User: The target is glutaredoxin.

Target sequence: MKPVQIYTTPTCGYCAAAKRLLTSKGVSYAEVDVAAHPARRAEMMERAGGRRTVPQIFIDGQHVGGCDDLYELNETGKLDPMLQD

Starting antibody Fv, numbered sequentially along each chain: VH: QVQLEQSGAEVKKPGSSVKVSCKASGPGRTSGHYSWVRQAPGQGLEWMGRIMIAIGIANYAQKFQGRVTFTADKSTATSYMELRSLKSEDTAVYYCARSLRRKLGHAMDVWGLGTTVTVSS VL: DIVMTQSPLSLPVIPGEPASISCRSSQSLLNDDGDFTLDWYLQKPGQSPQLLIYLNSNRFSGVPDRFSGSGSGTDFTLTISRVEAEDVGVYYCLQSNEYPPYTFGGGTKLEIK

Backbone model:
């Protein structure tokens, strides 16, 4: 499985949903809490092309987008190939 | 392409509630967001809110916050709009519409035919 | 909420001539991705709305090339280069940014003279 990183906040429902989808795929993701670490929000924004919202998901260093992006990739059969070695 | 089938017309008394359904069929029916948009007679379009059907998370326009609830049944690809404490001003056609973030941003590319709700004393 | 102001309210046209519809927003529609989140819809008499233009300037599939969208910031225009009889109806702009709510303009009724 490719490495996955996700930027989140603790009370974000979209973040929880994105993590549930990744877990259902057997993915072990690295989570960055941007509420606890405000400097990491600036890092997220730079990597996410200016997006300020959570979640923001990266697969093998490539920006996938947020929760709605991740679910749409899954529903069109495009997510599994991105996750597999 | 997704097709949207809405429940039939409703006649309601003031103070009651109405629940309108929107069933999606076809490829990608559980993808994206489903918005509810209403149109009072002779008036313009009014966005009420949206729900992400796959996960059941909804966002509402402030005007409707507290009076409307969106729900979804992912297994049947059906979304529901329940509007409570009806007033005569709620007489309108209620549309559901789908958007796909990755293709069109939040633009609504597929629309139901609308459900007429009449609120009369 | 972002207020959307459309003009004119009514637009009588002669078939074959150009038409322009204006939409202004109370704040910039530039989203975090660098797109302007302004969409255009047509509601023909007795029908559901249909998408014409998304993200300011992109024609939706099947929409004739006589329809075009342009603008930036807070000022947007829908242009019909040569109006045809089937173009009659009410045109709406919608701002659809990443942060709901979305808001429609008041509509512009296009009529044949």
């Amino acid at each position: 499985m490719k490495p996955v990183q996700i930027y989140t906040t603790p009370t974000c429902g979209y973040c929880a949903a994105a993590k549930r989808l990744l877990t259902s795929k057997g993915v072990s993701y690295a989570e960055v809490d941007v509420a606890a670490h405000p400097a990491r929000r600036a890092e997220m924004m730079e990597r996410a092309g200016g997006r300020r919202t959570v979640p923001q998901i990266f697969i093998d260093g490539q920006h996938v987008g947020g929760c709605d992006d991740l679910y749409e990739l899954n529903e069109t059969g495009k997510l599994d190939p991105m996750l597999q070695d | 392409q997704v097709q949207l089938e809405q429940s039939g017309a409703e006649v309601k008394k003031p103070g009651s509630s109405v629940k309108v359904s929107c069933k999606a069929s076809g490829p990608g029916r559980t993808s994206g967001h489903y918005s509810w948009v209403r149109q009072a007679p002779g008036q313009g379009l009014e966005w009420m809110g949206r729900i992400m059907i796959a996960i059941g998370i909804a966002n509402y326009a402030q005007k409707f916050q507290g009076r409307v609830t969106f729900t979804a049944d992912k297994s049947t690809a059906t979304s529901y709009m329940e509007l409570r404490s009806l007033k005569s001003e709620d007489t309108a056609v209620y549309y559901c519409a789908r958007s796909l973030r990755r293709k069109l941003g939040h633009a609504m590319d597929v629309w139901g035919l609308g459900t007429t709700v009449t609120v009369s004393s | 909420d972002i207020v959307m102001t459309q003009s004119p309210l009514s637009l009588p046209v002669i078939p074959g001539e150009p038409a322009s519809i204006s939409c202004r927003s109370s704040q910039s529609l530039l989203n975090d991705d660098g797109d302007f989140t302004l969409d255009w819809y047509l509601q023909k008499p007795g029908q559901s709305p249909q998408l014409l233009i998304y993200l300011n300037s992109n024609r939706f599939s099947g929409v004739p090339d006589r329809f075009s969208g342009s603008g930036s910031g807070t000022d947007f225009t829908l242009t019909i280069s040569r109006v045809e009889a089937e173009d009659v109806g009410v045109y709406y702009c919608l701002q659809s940014n990443e942060y709901p709510p979305y808001t429609f303009g008041g509509g512009t009724k296009l009529e044949i003279k």

Expert: Every structure and binding outcome here comes from computation rather than experiment.

User: What does heavy-chain I57→L/L100→H with light-chain D33→H do? I57 rests against target G13 and Y14, L100 against target E72, and D33 forms a salt bridge with target R51.

Expert: This mutant is predicted to diminish binding sharply, and no reliable complex emerges. Losing the charge pair with R51 may contribute, as may reshaping two nonpolar contacts.

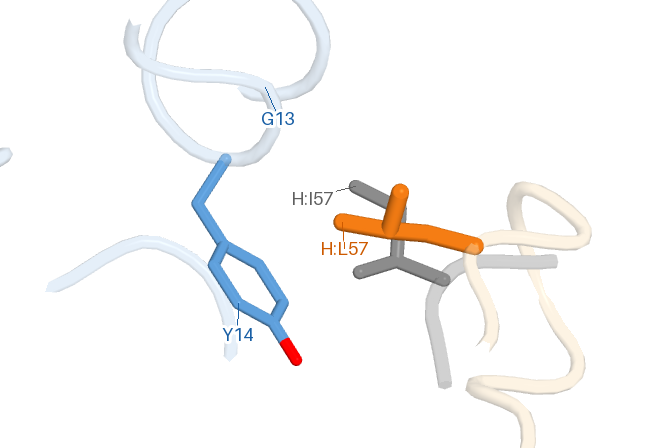
Heavy-chain I57→L beside target G13 and Y14, with the old side chain gray, the new one orange and the target's residues blue. Each close-up shows one of several predicted models, with close polar atoms joined by dashes; the discussion ignores those that don't recur across predictions.

User: And heavy-chain L100→F/R101→E with light-chain Y99→S? L100 touches target E72 and Y99 target T53. R101 lies against target D68, near target R51, and its backbone hydrogen-bonds to E72.

Expert: It is computed to be strongly unfavorable, with no dependable pose. Glutamate could relieve repulsion from R51, but it would bring negative charge toward D68, probably a poor trade.

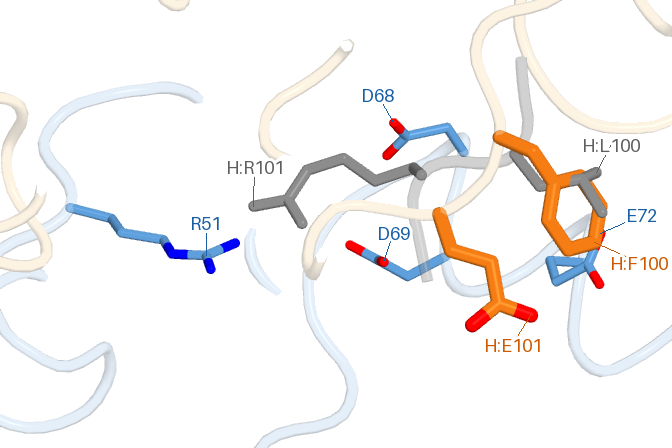
Heavy-chain L100→F/R101→E with target R51, D68, D69 and E72.

User: What about heavy-chain L100→R/R102→L with light-chain D32→S? L100 meets target E72. R102 salt-bridges target D69, touches E72 and L73, and makes backbone hydrogen bonds with V64 and E72. D32 lies against target G50 and R51, salt-bridging R52 and hydrogen-bonding to its backbone.

Expert: These changes are expected to hurt badly, and the placement becomes uncertain. They remove salt bridges to both the acidic helix and the basic loop, which a new arginine apparently cannot offset.

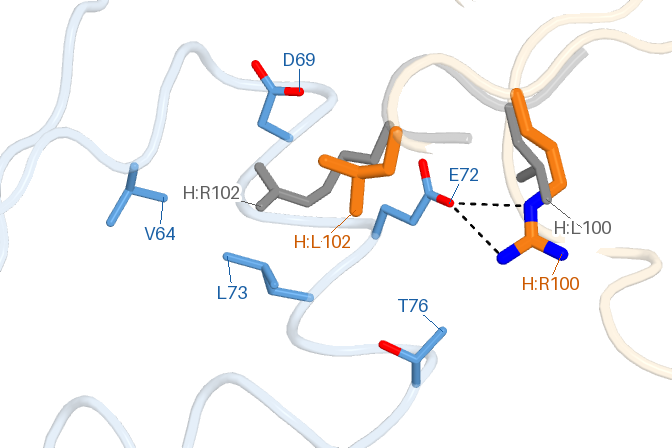
Heavy-chain L100→R/R102→L with target V64, D69, E72 and L73.

User: How does heavy-chain S31→G fare alone? The serine sits against target E75.

Expert: It is computed to be roughly neutral, so the baseline stays. Glycine only grazes E75, suggesting that the serine contributes little.

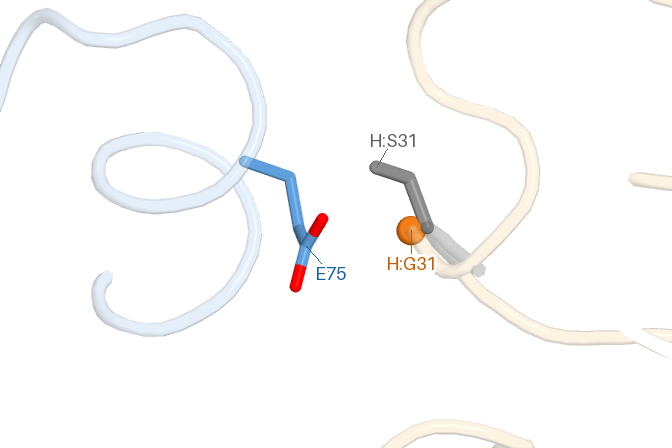
Heavy-chain S31→G beside target E75.

User: And heavy-chain S31→K/R50→G/R102→Y? S31 touches target E75, R50 brushes target Y14, and R102 pairs with target D69.

Expert: Binding is predicted to diminish greatly, with no trustworthy arrangement. Tyrosine cannot reproduce the salt bridge, and removing R50's side chain might loosen the antibody's own structure.

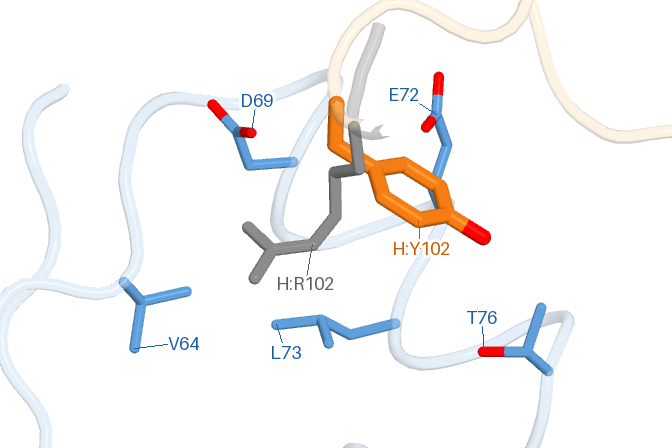
Heavy-chain R102→Y, superposed on the baseline pose, with target V64, D69, E72 and L73.

User: Suppose heavy-chain R102→Y comes with light-chain D32→N/D33→T? The old residues pair with target D69, R52 and R51, respectively.

Expert: That is computed to be very unfavorable, and the docking is unresolved. The replacements can all hydrogen-bond but are uncharged, hinting that polarity alone is insufficient here.

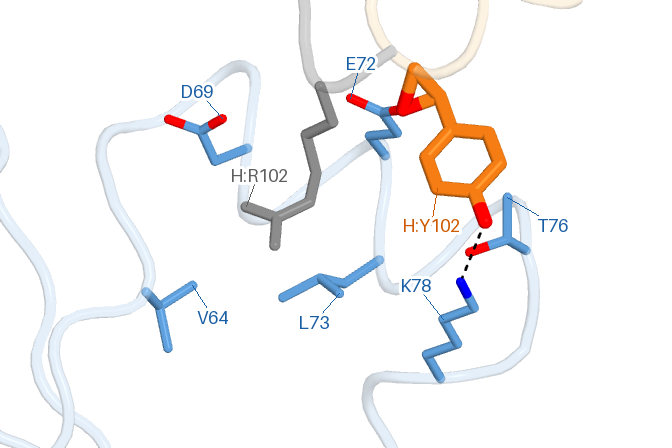
Heavy-chain R102→Y with target V64, D69, E72 and L73.

User: What happens with heavy-chain H33→F/L100→S and light-chain D32→S? H33 rests on target D68 and L100 on target E72, while D32 holds the target's G50–R52 loop.

Expert: The mutant is expected to hurt binding. F33 still touches D68, but S100 has no lasting contact, and S32 touches and hydrogen-bonds to R51 while letting go of R52. Heavy-chain R101 and R102 lose their backbone bonds to E72, and R101 no longer sits close to R51. The serines plausibly cost more than the phenylalanine, though nothing separates them.

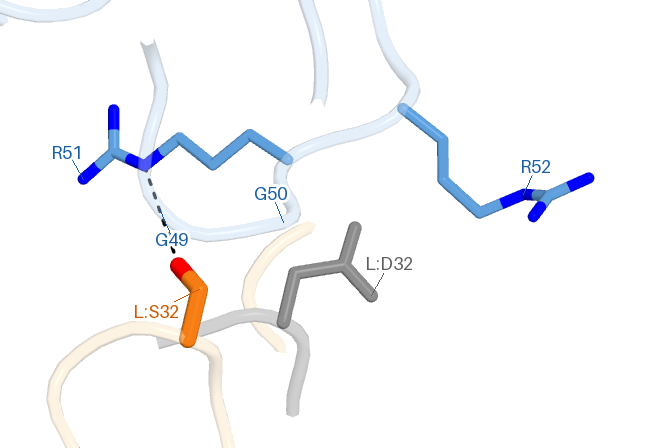
Light-chain D32→S with target G49, G50, R51 and R52.

User: How about heavy-chain M52→I/R102→H/H106→L? M52 lies against target D68 and Y71, R102 salt-bridges target D69, and H106 skims D68.

Expert: A large unfavorable effect is computed, without a credible pose. Histidine is shorter than arginine and mostly neutral, and branched isoleucine may fit less well than flexible methionine.

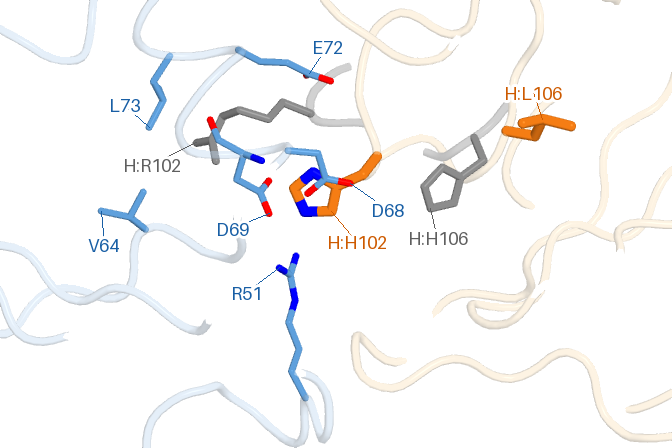
Heavy-chain R102→H/H106→L, superposed on the baseline pose, with target R51, D68, D69 and E72.

User: And heavy-chain S31→H/L100→K/R101→K? The old residues touch target E75, E72 and D68, respectively.

Expert: This is predicted to diminish binding severely, leaving the complex ill-defined. Extra positive charge might seem suited to an acidic surface, so shape may matter too, but the cause is unclear.

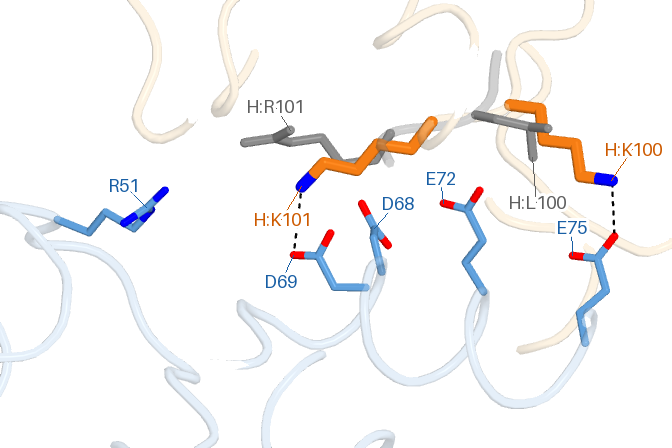
Heavy-chain L100→K/R101→K with target R51, D68, D69 and E72.

User: What of heavy-chain T30→M/I55→S with light-chain D32→K? T30 hydrogen-bonds to target E75, I55 nestles among target Y14, A17 and Y71, and D32 pairs with target R52.

Expert: Expect it to hurt considerably; no convincing pose appears. Lysine would face the target's arginines, and serine would leave a nonpolar patch poorly filled.

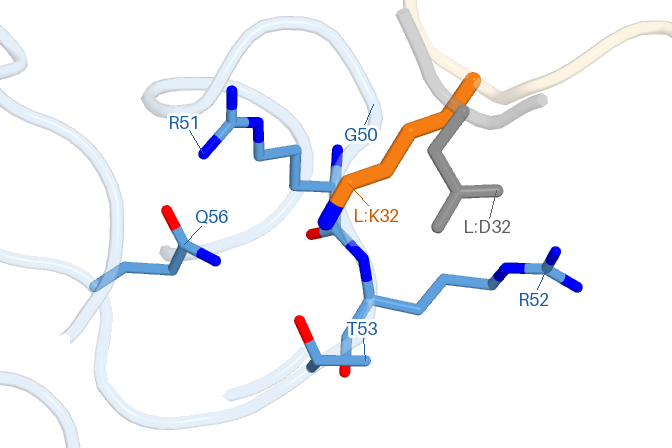
Light-chain D32→K, superposed on the baseline pose, with target G50, R51, R52 and T53.

User: And heavy-chain I55→W/R102→D with light-chain Y99→V? I55 meets target Y14, A17 and Y71, R102 pairs with target D69, and Y99 touches target T53.

Expert: The combination is computed to be highly unfavorable, with no settled placement. Aspartate would probably repel D69 and E72, and tryptophan may be too bulky.

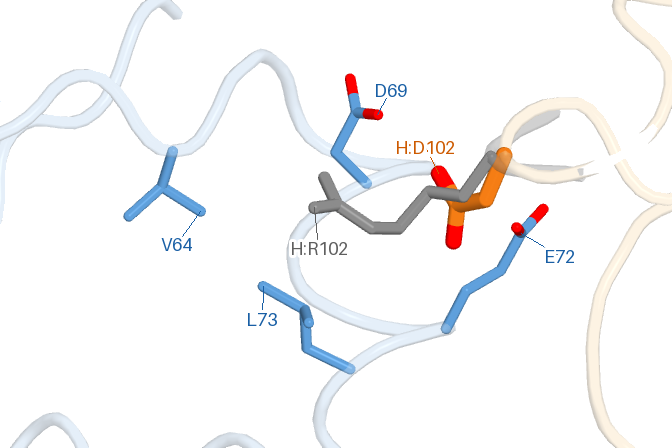
Heavy-chain R102→D, superposed on the baseline pose, with target V64, D69, E72 and L73.

User: What does heavy-chain S31→A do alone? The serine contacts target E75.

Expert: It is predicted to boost binding and becomes the baseline. A31 rests against target E72. Heavy-chain A54 now touches E75 and heavy-chain K74 salt-bridges it, while heavy-chain I57 leaves target G13. Since glycine made little difference, the methyl group may supply a snug fit that slightly reseats the antibody.

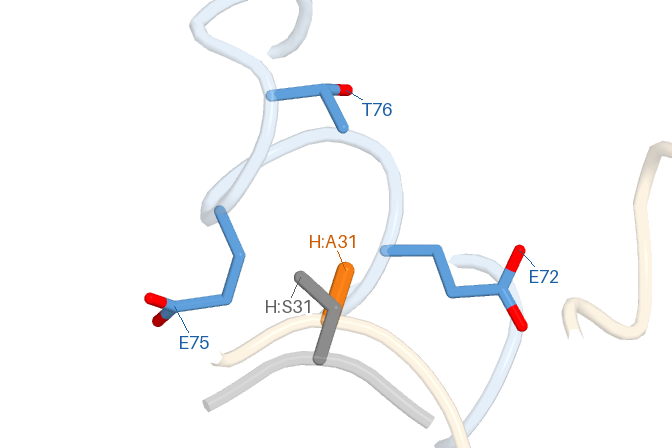
Heavy-chain S31→A with target E72, E75 and T76.

User: And heavy-chain H33→N? The histidine lies against target D68.

Expert: Binding is predicted to stay about the same, and the change is not kept. Asparagine hydrogen-bonds to D68, perhaps just compensating for the lost ring contact.

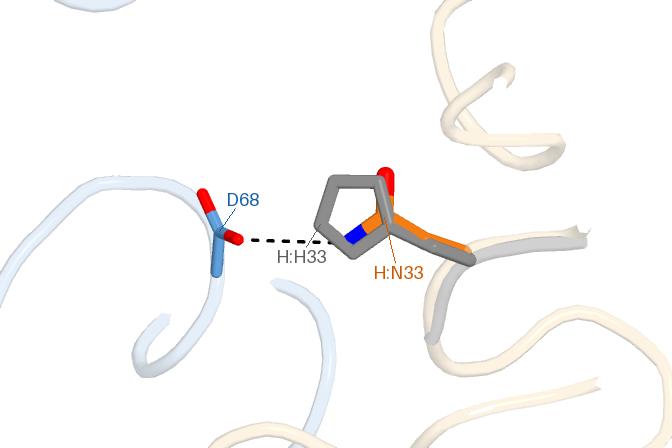
Heavy-chain H33→N beside target D68.

User: What about heavy-chain G28→A/T30→I/L104→G? G28 grazes target E75 and T76, T30 touches and hydrogen-bonds to E75, and L104 has no persistent target contact.

Expert: Together they are expected to help, and all join the baseline. I30 lies against E75 and hydrogen-bonds to it through its backbone, A28 still only grazes the target, and G104 stays clear. Heavy-chain A31 gains E75 and I57 regains target G13, while A54 and K74 release E75. Better packing or altered loop shape could explain it, but no single change can be credited.

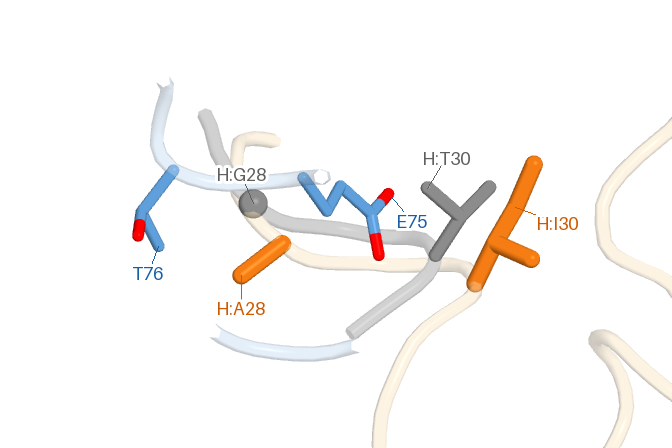
Heavy-chain G28→A/T30→I with target E75 and T76.

User: And heavy-chain N59→R/R101→F with light-chain D33→S? N59 hydrogen-bonds to target Y14, R101 contacts target D68 and E72 near R51, and D33 salt-bridges R51.

Expert: This mutant is predicted to diminish binding steeply, and its pose is unreliable. It removes charges facing both D68 and R51, and arginine may be too long to replace N59's hydrogen bond.

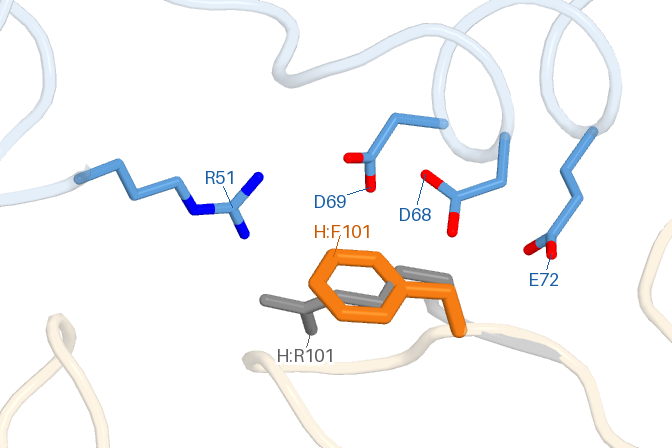
Heavy-chain R101→F, superposed on the baseline pose, with target R51, D68, D69 and E72.

User: How does heavy-chain H33→F/K103→G/H106→Y fare? H33 rests on target D68, H106 brushes it, and K103 makes no steady contact.

Expert: It is computed to be favorable and becomes the baseline. F33 touches target Y14 and D68, Y106 lies against D68 and hydrogen-bonds to it, and G103 skims target R51. Heavy-chain M52 also reaches Y14. Heavy-chain R101 trades its packing on D68 and backbone bond to E72 for a D68 salt bridge and contact with R51, while R102 loses its bond to target V64.

The aromatic rings may enclose D68 better, and removing lysine may ease repulsion near R51. H33→F also appeared in an unfavorable mutant, so its own contribution is uncertain.

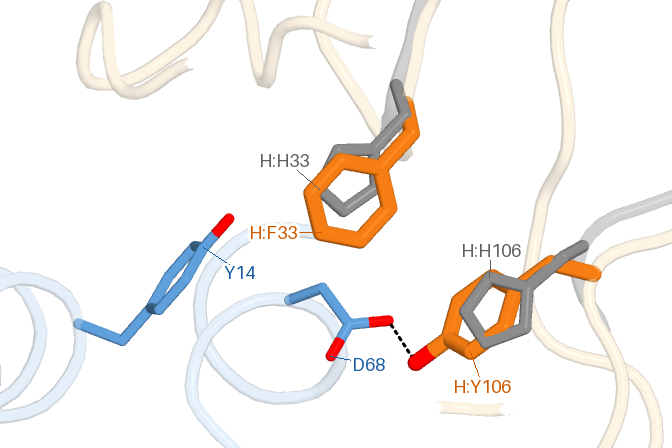
Heavy-chain H33→F/H106→Y with target Y14 and D68.

User: And heavy-chain I30→L/A31→Y/F33→L? I30 touches target E75, A31 target E72 and E75, and F33 target Y14 and D68.

Expert: These are expected to hurt substantially, with no well-defined complex. Tyrosine may crowd the helix where alanine fits, and leucine lacks F33's flat ring.

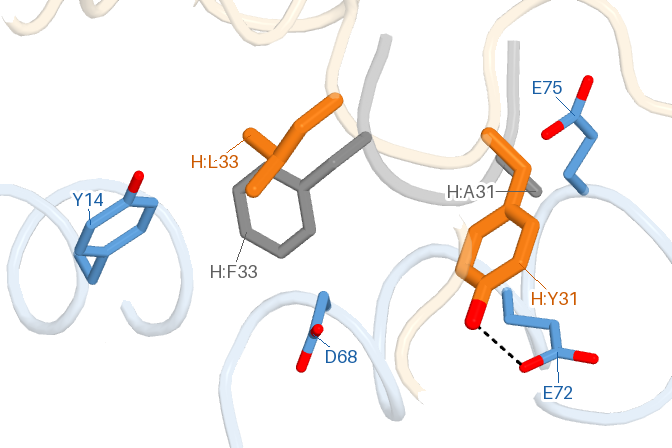
Heavy-chain A31→Y/F33→L with target Y14, D68, E72 and E75.

User: Which design comes out best, and what does this target want?

Expert: The best carries heavy-chain G28→A/T30→I/S31→A/H33→F/K103→G/L104→G/H106→Y and the original light chain. It is predicted to bind far better than the start, with a confidently modelled interface.

Final sequence: VH: QVQLEQSGAEVKKPGSSVKVSCKASGPARIAGFYSWVRQAPGQGLEWMGRIMIAIGIANYAQKFQGRVTFTADKSTATSYMELRSLKSEDTAVYYCARSLRRGGGYAMDVWGLGTTVTVSS VL: DIVMTQSPLSLPVIPGEPASISCRSSQSLLNDDGDFTLDWYLQKPGQSPQLLIYLNSNRFSGVPDRFSGSGSGTDFTLTISRVEAEDVGVYYCLQSNEYPPYTFGGGTKLEIK

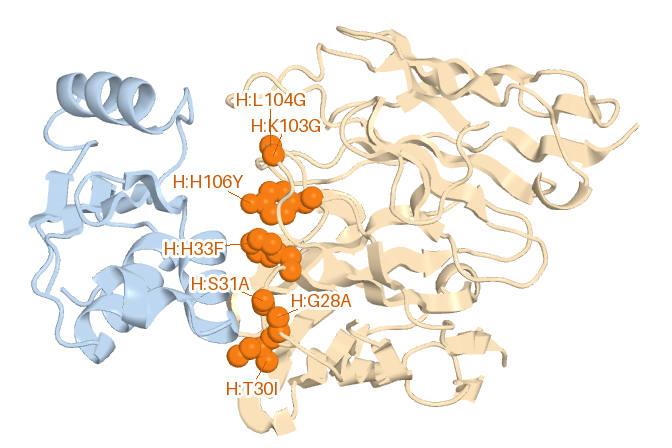
The final complex, with the target pale blue, the binder pale orange and side chains that differ from the start as orange spheres.

The predictions favor nonpolar heavy-chain residues over target G13, Y14, A17 and Y71: M52, A54, I55 and I57, with N59 hydrogen-bonding to Y14. Against target E72 and E75 they favor heavy-chain I30, L100 and a small A31, the only gain traced to a single change. Around target D68 they favor the aromatic heavy-chain F33 and Y106.

They also favor matched charges: heavy-chain R101 pairs with target D68 and D69, and light-chain D32 and D33 with target R52 and R51, while light-chain Y99 covers target T53. Heavy-chain R102 is not among the final design's main contacts, yet every mutant replacing it is computed to be much worse, so keeping it is prudent.

The predictions argue against neutralizing or reversing those charges, placing bulk at heavy-chain position 31, and replacing heavy-chain I55 or L100. These cautions all come from combined changes, so each position's share remains an inference.